# Fitting an antibody to a PqqD family chaperone

A phenylalanine lay amid the site, on a helix lined with charged side chains and beside a patch of hydrophobic ones. It belonged to the target, a lasso peptide biosynthesis PqqD family chaperone from Paenibacillaceae, and the binder was an antibody Fv. All structures and binding outcomes here were computed, and none was measured in an experiment.

Target sequence: MSHSLEFPNRLFTQADGNLVSDMNGEKVMLSIQSGKYYNLGEIGGRIWELIASPLSVGQITDILVNEYEVDPAECSQEVERFIQALSKEQLVRSMDALPE

Starting antibody: VH: DVQLQESGPSLVKPSQTLSLTCSVTGDSITSDYWSWIRKFPGNRLEYMGYVVAFDFTLYNPSLKSRISITRDTSKNQYYLDLNSVTTEDTATYYCANDELRYWGQGTLVTVSA VL: DIVLTQSPATLSVTPGNSVSLSCRASQSVDSYLHWYQQKSHESPRLLIKFASTRISGIPSRFSGSGSGTDFTLSINSVETEDFGMYFCQQDYDNPYTFGGGTKLEIK

Modelled complex:
């Protein structure tokens, strides 16, 4: 695994080339390049919507804690792992946040 | 100190669903990727798939219509369901974590009439 | 699917001698190639990640090298506890695949 996992200033956004459909509140995705299907689920599907614009793990976590009844520390950890999984599958792009 | 333990039936009839549980101790199931791997007679290993945060899954395409990997964070467990089994699904099944660092002991499942 | 071909299938060695085990991928896996040991009646044990990164707790006599399609696991001064099966595994592309294994046995 790359050392890119602990980047509080790194932003993530949707990669191109994926077809997404909404099925009963969950998102199902087809990667055109690989031909693979992914079930992102409800919360994963929500994260996918949020990263239509670049967001950090912290920003995603803050939004989810406000939208769902979740423990903030566990939510942060799960967001990080979810983004890592998407990144390994080349479903997201990453970039550094601009300095304040 | 992470420990994984497979449990479930050792004998399953053809056409039924093979269902296994992996119990995790020493770490929270929310902190990692959780995989299933099987070893066939003759020492061939096959990566079956994983589940991770928010129930995101990745499955081996050869199994995609038959496999389901799920988790229950309240029990700190994750599960394998493999539908419509045949004798070719006879194997030792392992659960394992991220990067396949920690493995369960393995459980032999025989598919036989 | 990416096929990993391990050679030799069996390698007989006298303890104290050194050996090299080969893994060749059918297409480039970059450095996403990992090595496992499995002794009889045990679960696989991760030795090397990313072609060359030894896992904490693995003896320094184990080392890995290679990138792309050709990879080698080296064991310097084999000890009696090293006998068993060795597998390479790639997670560059789904499905992740394992090699057929090399059996290391006492000569």
């Amino acid at each position: 695994m790359s050392h890119s996992l602990e980047f509080p200033n790194r932003l993530f956004t949707q990669a191109d080339g994926n077809l997404v459909s909404d099925m009963n509140g969950e998102k199902v995705m087809l990667s055109i390049q690989s031909g693979k299907y992914y079930n992102l689920g409800e919360i994963g599907g929500r994260i996918w919507e949020l990263i239509a614009s670049p967001l950090s793990v912290g920003q995603i976590t803050d939004i989810l804690v406000n939208e769902y009844e979740v423990d903030p520390a566990e939510c942060s950890q799960e967001v990080e792992r979810f983004i890592q999984a998407l990144s390994k599958e080349q479903l997201v792009r990453s970039m550094d946040a601009l300095p304040e | 100190d992470v420990q994984l333990q497979e449990s479930g039936p050792s004998l399953v009839k053809p056409s039924q669903t093979l269902s296994l549980t992996c119990s995790v101790t020493g770490d929270s199931i929310t902190s990692d990727y959780w995989s299933w791997i099987r070893k066939f007679p003759g020492n061939r290993l096959e990566y079956m798939g994983y589940v991770v945060a928010f129930d995101f899954t990745l499955y081996n395409p050869s199994l995609k219509s038959r496999i389901s990997i799920t988790r229950d964070t309240s029990k700190n467990q994750y599960y394998l369901d493999l539908n419509s089994v045949t004798t070719e699904d006879t194997a030792t099944y392992y659960c394992a974590n991220d990067e396949l660092r920690y493995w369960g002991q393995g459980t032999l499942v025989t598919v036989s009439a | 699917d990416i096929v990993l071909t391990q050679s030799p299938a069996t390698l007989s060695v006298t303890p104290g001698n050194s050996v090299s085990l080969s893994c060749r991928a059918s297409q480039s896996v970059d450095s996403y190639l990992h090595w496992y040991q499995q002794k009889s009646h045990e679960s696989p044990r991760l030795l090397i990640k990313f072609a060359s990164t030894r896992i904490s707790g693995i003896p320094s006599r184990f080392s890995g090298s290679g990138s792309g399609t050709d990879f080698t696991l080296s064991i310097n001064s084999v000890e009696t506890e090293d006998f068993g099966m060795y597998f390479c595994q790639q997670d560059y592309d789904n499905p992740y695949t394992f090699g057929g294994g090399t059996k290391l046995e006492i000569k």

Numbering runs sequentially along each chain, following no antibody scheme. Each candidate was made from, and compared with, the best design so far, called the reference.

## Heavy-chain p.Val52Ala and p.Phe54Met

In CDR-H2, Val52 rested against target Arg81. Heavy-chain Phe54 lay among target Ile43, Ile47, Glu78, Val79 and Phe82, its backbone hydrogen-bonded to Glu78. With these swaps, the antibody was predicted to bind far less avidly.

No reliable bound structure emerged. Trimming one hydrophobic side chain and removing the other's ring probably underfilled the site, though their effects were not separated.

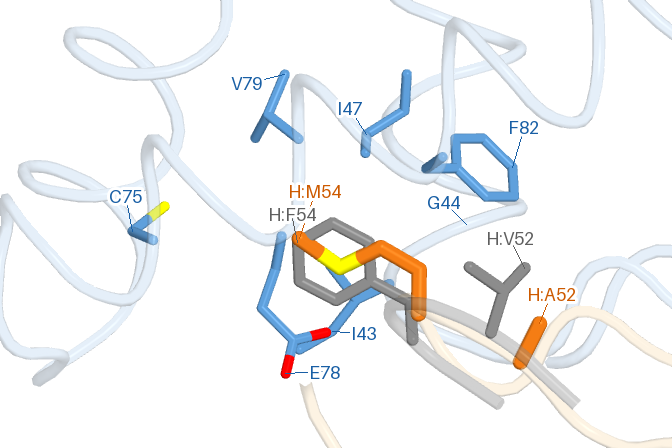
Heavy-chain p.Val52Ala and p.Phe54Met near target Ile43, Ile47, Glu78 and Phe82, with old side chains gray, new ones orange and target residues blue. Here and below, any dashes link polar atoms that lie close in one sampled model; the discussion ignores those that don't recur across predictions.

## Heavy-chain p.Glu99Thr

Glu99 in CDR-H3 hydrogen-bonded to the backbone of target Met1. Once threonine was introduced, the antibody became a tighter binder in the prediction, and this candidate became the reference.

Thr99 packed against Met1. Target Ser2 gained contacts with heavy-chain Tyr33 and Asp98, and target His3 a hydrogen bond with light-chain Tyr32. The shorter, neutral side chain may have let the target's N-terminus settle closer.

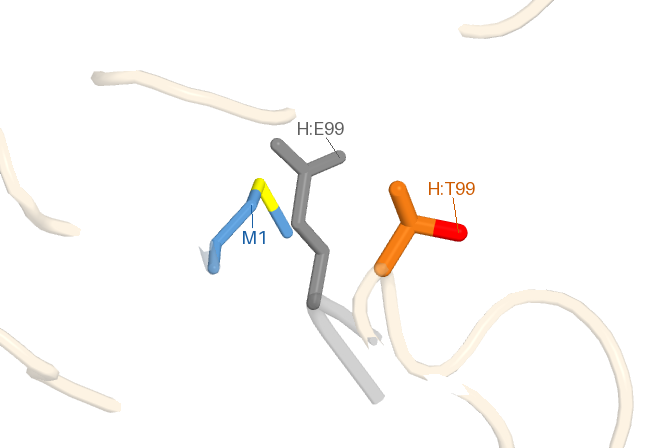
Heavy-chain p.Glu99Thr beside target Met1.

## Heavy-chain p.Tyr33Phe and p.Leu58Arg

Tyr33 in CDR-H1 touched target Ser2, Arg81 and Ala85, hydrogen-bonding to the backbone of the latter two. Leu58 in CDR-H2 touched target Glu89. In the double mutant, predicted binding was greatly enhanced, and both swaps were kept.

Phe33 gave up the hydrogen bonds but extended its packing to target Gln84. Arg58 formed a salt bridge with target Glu89, lay against Tyr38 and hydrogen-bonded to the Tyr37 backbone. These gains plausibly outweighed the nearby positive charge of target Lys36, although neither swap was tested alone.

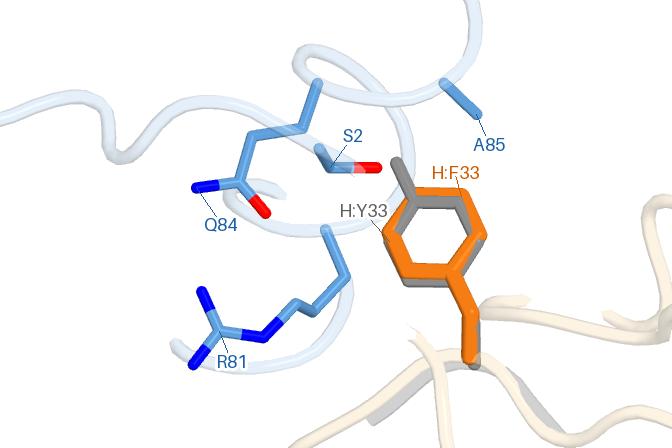
Heavy-chain p.Tyr33Phe with target Ser2, Arg81, Gln84 and Ala85.

## Heavy-chain p.Thr30Ile and p.Arg58Gln

Thr30 in CDR-H1 hydrogen-bonded to target Gln77 and touched Glu78, while heavy-chain Arg58 spanned target Tyr37, Tyr38 and Glu89. The antibody was modified at both positions, and its computed affinity fell.

Ile30 touched target Glu74, Gln77 and Glu78 without the hydrogen bond. Gln58 made only a hydrogen bond to Glu89. Losing arginine's charge and its reach to the target strand was a likely cost.

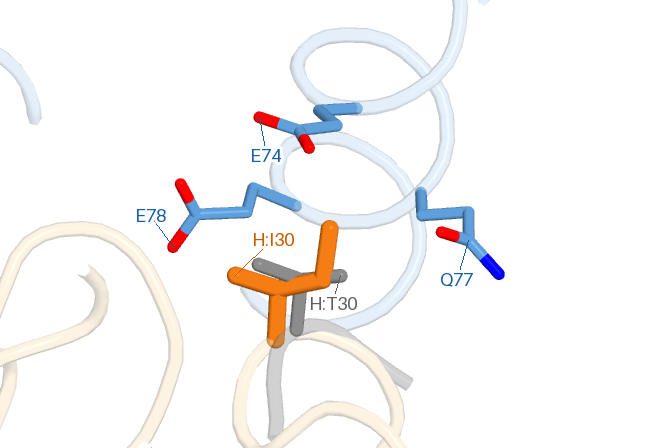
Heavy-chain p.Thr30Ile with target Glu74, Gln77 and Glu78.

## Heavy-chain p.Phe56Met

Phe56 in CDR-H2 sat between target Tyr38 and Leu40 on a strand and Phe82, Ala85 and Leu86 on a helix. With methionine there, the modelled complex seemed far more loosely bound.

The antibody could not be placed with confidence, so the new contacts were unknown. A flexible chain presumably filled this hydrophobic hollow less well than a broad, rigid ring.

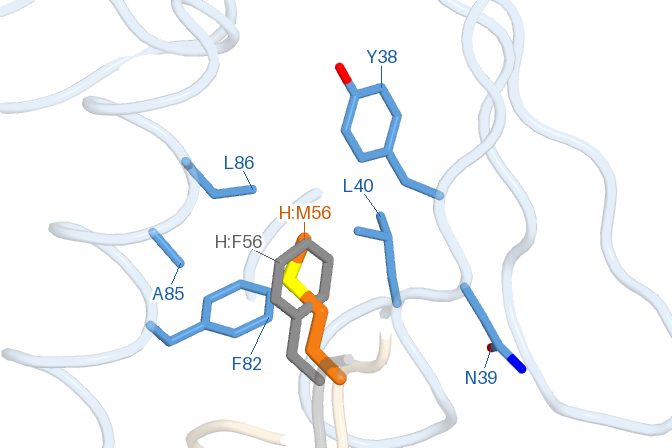
Heavy-chain p.Phe56Met among target Tyr38, Leu40, Phe82, Ala85 and Leu86.

## Heavy-chain p.Thr30Ile and p.Ser31Asn

Consider two neighbours in CDR-H1: Thr30 contacted target Gln77 and Glu78, and Ser31 made a backbone hydrogen bond to target Arg81. Swapping both left predicted binding about the same, and the reference stood.

Ile30 again traded its hydrogen bond for packing, and Asn31 kept the backbone bond. Heavy-chain Phe33 lost touch with target Ser2 and Arg81. Isoleucine's apparent tolerance here suggested that p.Arg58Gln had caused the decline when paired with it.

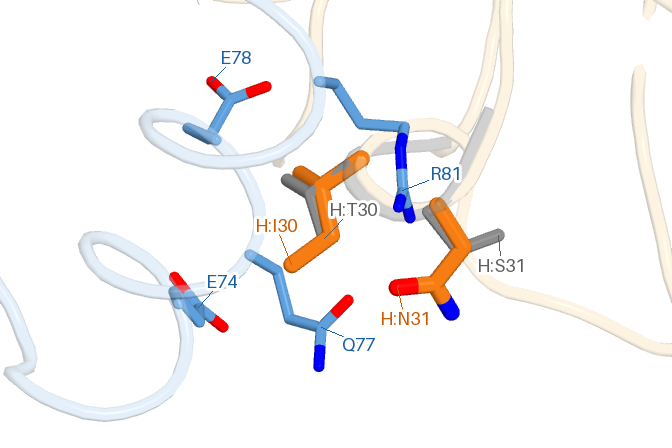
Heavy-chain p.Thr30Ile and p.Ser31Asn with target Glu74, Gln77, Glu78 and Arg81.

## Heavy-chain p.Thr99Asp and p.Arg101Asp

In CDR-H3, Thr99 touched target Met1, whereas Arg101 had no lasting contact with the target. With aspartate at both, the antibody was expected to bind much as before, and neither was retained.

Asp99 still touched Met1 and Asp101 stayed unengaged, though light-chain Asp91 lost a backbone hydrogen bond to target Lys88. The result hinted that shortness mattered more than neutrality at position 99.

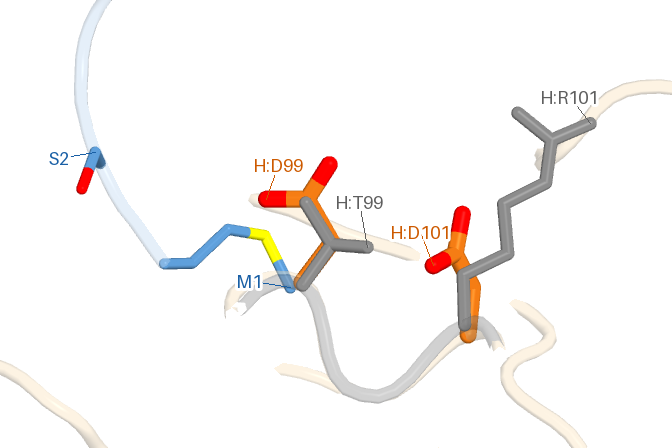
Heavy-chain p.Thr99Asp and p.Arg101Asp with target Met1 and Ser2.

## Heavy-chain p.Ser31Asn and p.Ala53Gly

Ser31 held target Arg81 through a backbone hydrogen bond, and Ala53 in CDR-H2 pressed against target Glu78, Arg81 and Phe82. Once both swaps were introduced, the modelled antibody became a tighter binder and took over as the reference.

Asn31 added a side-chain hydrogen bond to Arg81 and touched target Gln77. Gly53 only grazed alanine's former partners, but heavy-chain Phe54 now reached target Leu64, and heavy-chain Thr30 reached target Glu74. Removing the methyl group may have let the loops seat more closely and asparagine engage, although glycine was never tried alone.

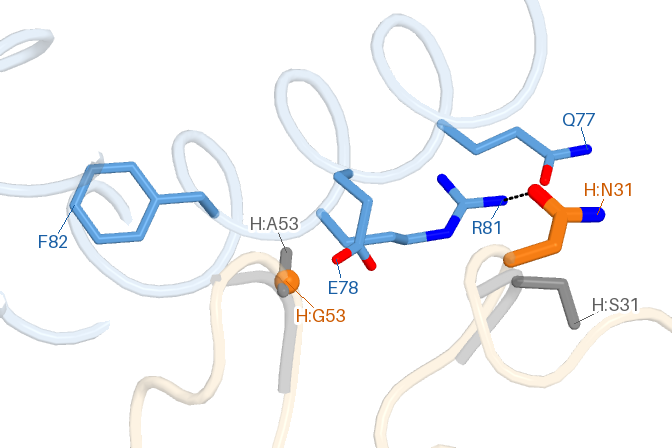
Heavy-chain p.Ser31Asn and p.Ala53Gly with target Gln77, Glu78, Arg81 and Phe82.

## Heavy-chain p.Thr30Lys and p.Phe33Trp

Thr30 contacted target Glu74, Gln77 and Glu78, while Phe33 covered target Ser2, Arg81, Gln84 and Ala85. In this mutant, predicted binding was sharply diminished.

Lys30 gained a salt bridge to Glu74 but lost the bond to Gln77, and Trp33 extended to target Lys88. Heavy-chain Asn31 shifted its side-chain bond from Arg81 to Gln77, and heavy-chain Phe54 left target Leu64. Either larger side chain might have displaced the loops.

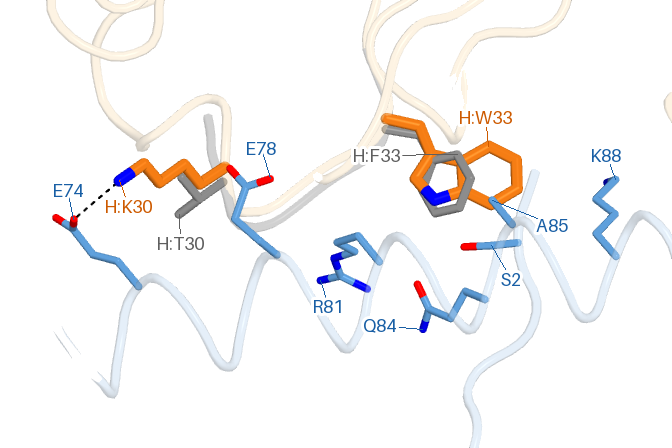
Heavy-chain p.Thr30Lys and p.Phe33Trp with target Glu74, Arg81, Gln84 and Lys88.

## Heavy-chain p.Thr30Ile and p.Phe56Met

Thr30 hydrogen-bonded to target Gln77, and Phe56 filled the hollow between strand and helix. Through these swaps the antibody was altered, and its computed affinity fell steeply.

Ile30 offered packing alone. Met56 kept the helix contacts but lost target Tyr38 and Leu40, and heavy-chain Phe54 lost target Phe82. Methionine was the likelier cause, given its earlier effect alone.

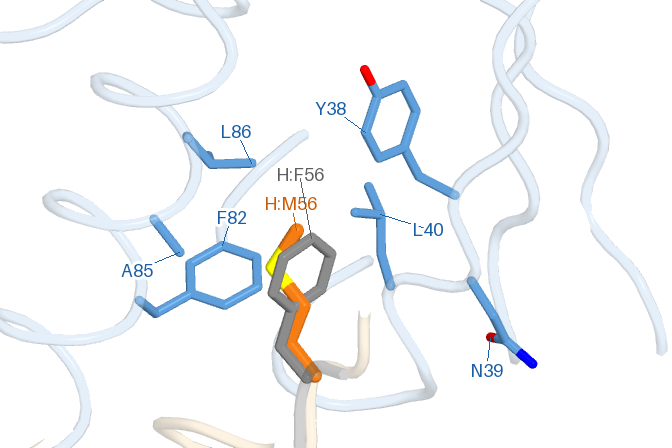
Heavy-chain p.Phe56Met with target Tyr38, Leu40, Phe82 and Leu86.

## Heavy-chain p.Phe56Met and light-chain p.Asp91Ser

Heavy-chain Phe56 occupied its hollow, while Asp91 in CDR-L3 engaged target Met1 and formed a salt bridge with target Lys88. With both replaced, the predicted complex seemed much more loosely bound.

Met56 touched only the helix, and Ser91 made no persistent contact. Serine lacked the charge to pair with Lys88, but its cost could not be separated from methionine's.

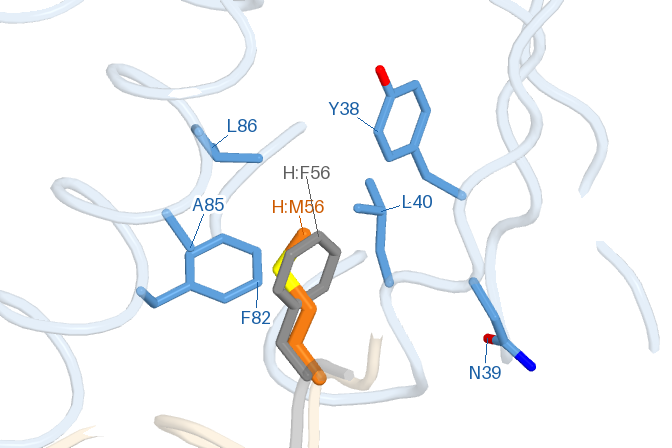
Heavy-chain p.Phe56Met beside target Tyr38, Phe82, Ala85 and Leu86.

## Heavy-chain p.Phe56Met and light-chain p.Asn94Arg

Take next heavy-chain Phe56, wedged between strand and helix, together with Asn94 in CDR-L3, which merely brushed target Lys36. Swapping the pair hurt predicted binding severely.

Arg94 formed a salt bridge with target Glu89, and heavy-chain Asp98 formed another with target Lys88. Met56 held target Leu40 and the helix but missed Tyr38. The added charge pairs apparently could not make up for the ring.

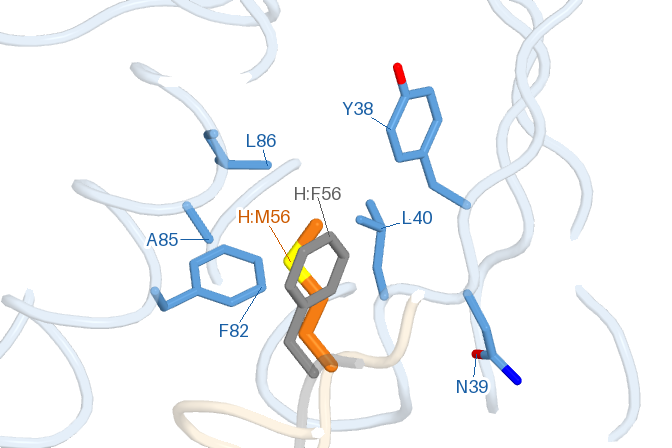
Heavy-chain p.Phe56Met near target Tyr38, Asn39, Leu40 and Phe82.

## Heavy-chain p.Phe56Met and p.Arg58Gln

Phe56 and Arg58 both leaned on target Tyr38, and the arginine also paired with target Glu89. With these swaps, the antibody was predicted to bind much less avidly.

Met56 retained target Leu40 and the helix, while Gln58 only hydrogen-bonded to Glu89. Neither reached Tyr38, which probably loosened the hold on the strand.

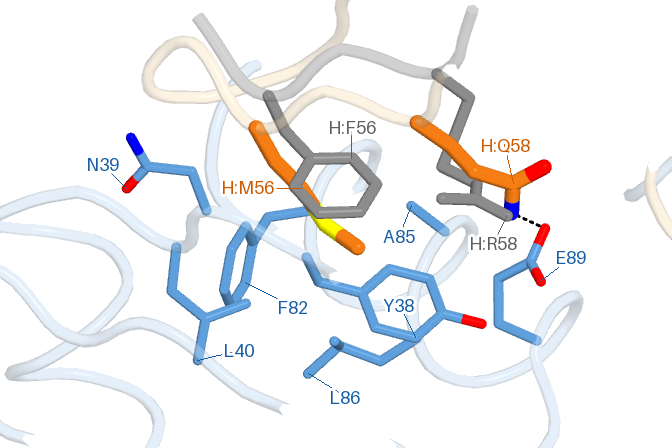
Heavy-chain p.Phe56Met and p.Arg58Gln with target Tyr38, Leu40, Phe82 and Glu89.

## Heavy-chain p.Phe56Met on the Asn31 and Gly53 background

In this reference, Phe56 still touched target Tyr38, Leu40, Phe82, Ala85 and Leu86. Once methionine alone was introduced, the antibody became a far weaker binder in the prediction.

Met56 lost Tyr38 and Leu40. In every candidate where it could be placed it missed Tyr38, suggesting that the ring was needed to span the hollow.

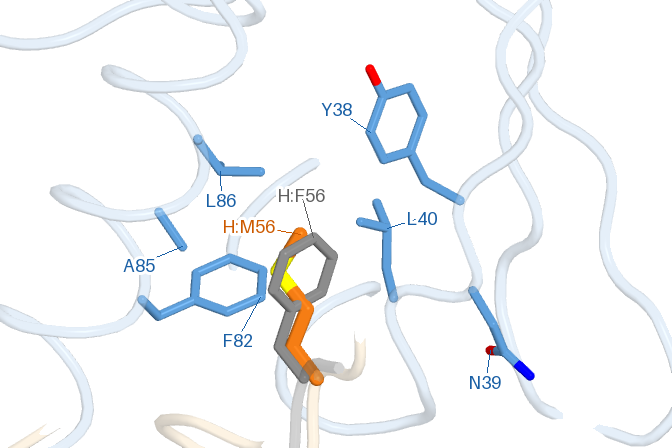
Heavy-chain p.Phe56Met amid target Tyr38, Leu40, Ala85 and Leu86.

## Heavy-chain p.Asp32Phe

Asp32 in CDR-H1 made only glancing contact with target Arg81. In the mutant, computed binding was greatly diminished.

Phe32 was equally peripheral, and heavy-chain Thr30 lost touch with target Glu74. These contacts did not explain so large a drop; perhaps aspartate had supported the loop's shape.

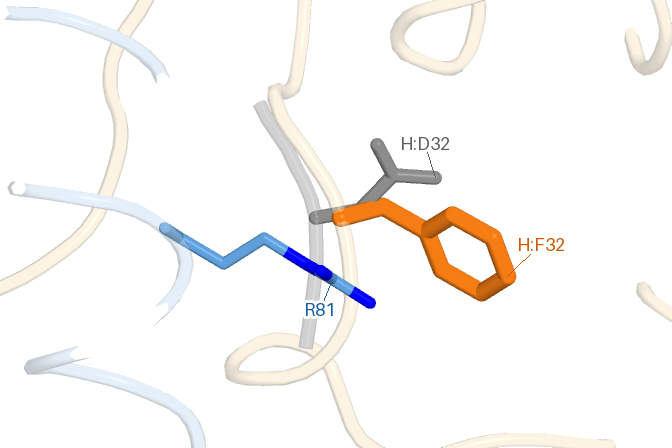
Heavy-chain p.Asp32Phe near target Arg81.

## The resulting antibody and the target's preferences

The best design carried heavy-chain p.Ser31Asn, p.Tyr33Phe, p.Ala53Gly, p.Leu58Arg and p.Glu99Thr. It was predicted to bind far better than the starting antibody, through a confidently modelled interface.

Final antibody: VH: DVQLQESGPSLVKPSQTLSLTCSVTGDSITNDFWSWIRKFPGNRLEYMGYVVGFDFTRYNPSLKSRISITRDTSKNQYYLDLNSVTTEDTATYYCANDTLRYWGQGTLVTVSA VL: DIVLTQSPATLSVTPGNSVSLSCRASQSVDSYLHWYQQKSHESPRLLIKFASTRISGIPSRFSGSGSGTDFTLSINSVETEDFGMYFCQQDYDNPYTFGGGTKLEIK

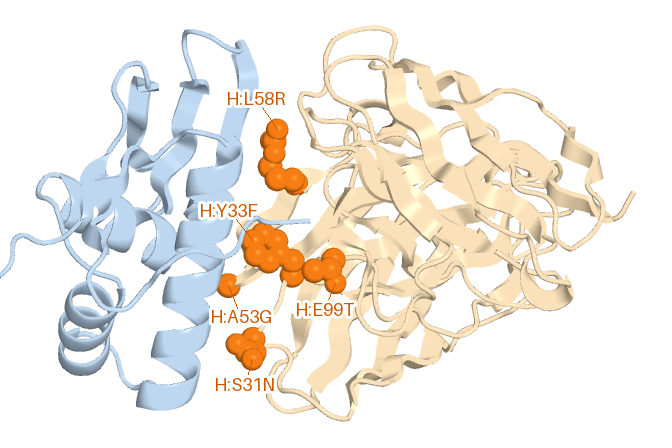
The whole final complex, with the target pale blue, the antibody pale orange and side chains that differ from the start as orange spheres.

The predictions favored an aromatic core around target Phe82, formed by heavy-chain Phe56 and, on less direct evidence, Phe54. Around it on the heavy chain, they favored phenylalanine at 33, glycine at 53 together with a hydrogen-bonding asparagine at 31, arginine at 58 facing target Glu89, and a short side chain at 99 beside target Met1. Salt bridges bordered the core, joining heavy-chain Arg71 to target Glu78, and light-chain Asp91 and Asp93 to target Lys88 and Lys36, respectively.

The predictions disfavored methionine at heavy-chain 56 and phenylalanine at 32. They also went against paired swaps that trimmed 52 and 54, enlarged 30 and 33, or removed the charge at 58. Extra salt bridges at the rim did not rescue a candidate that had lost the ring at 56.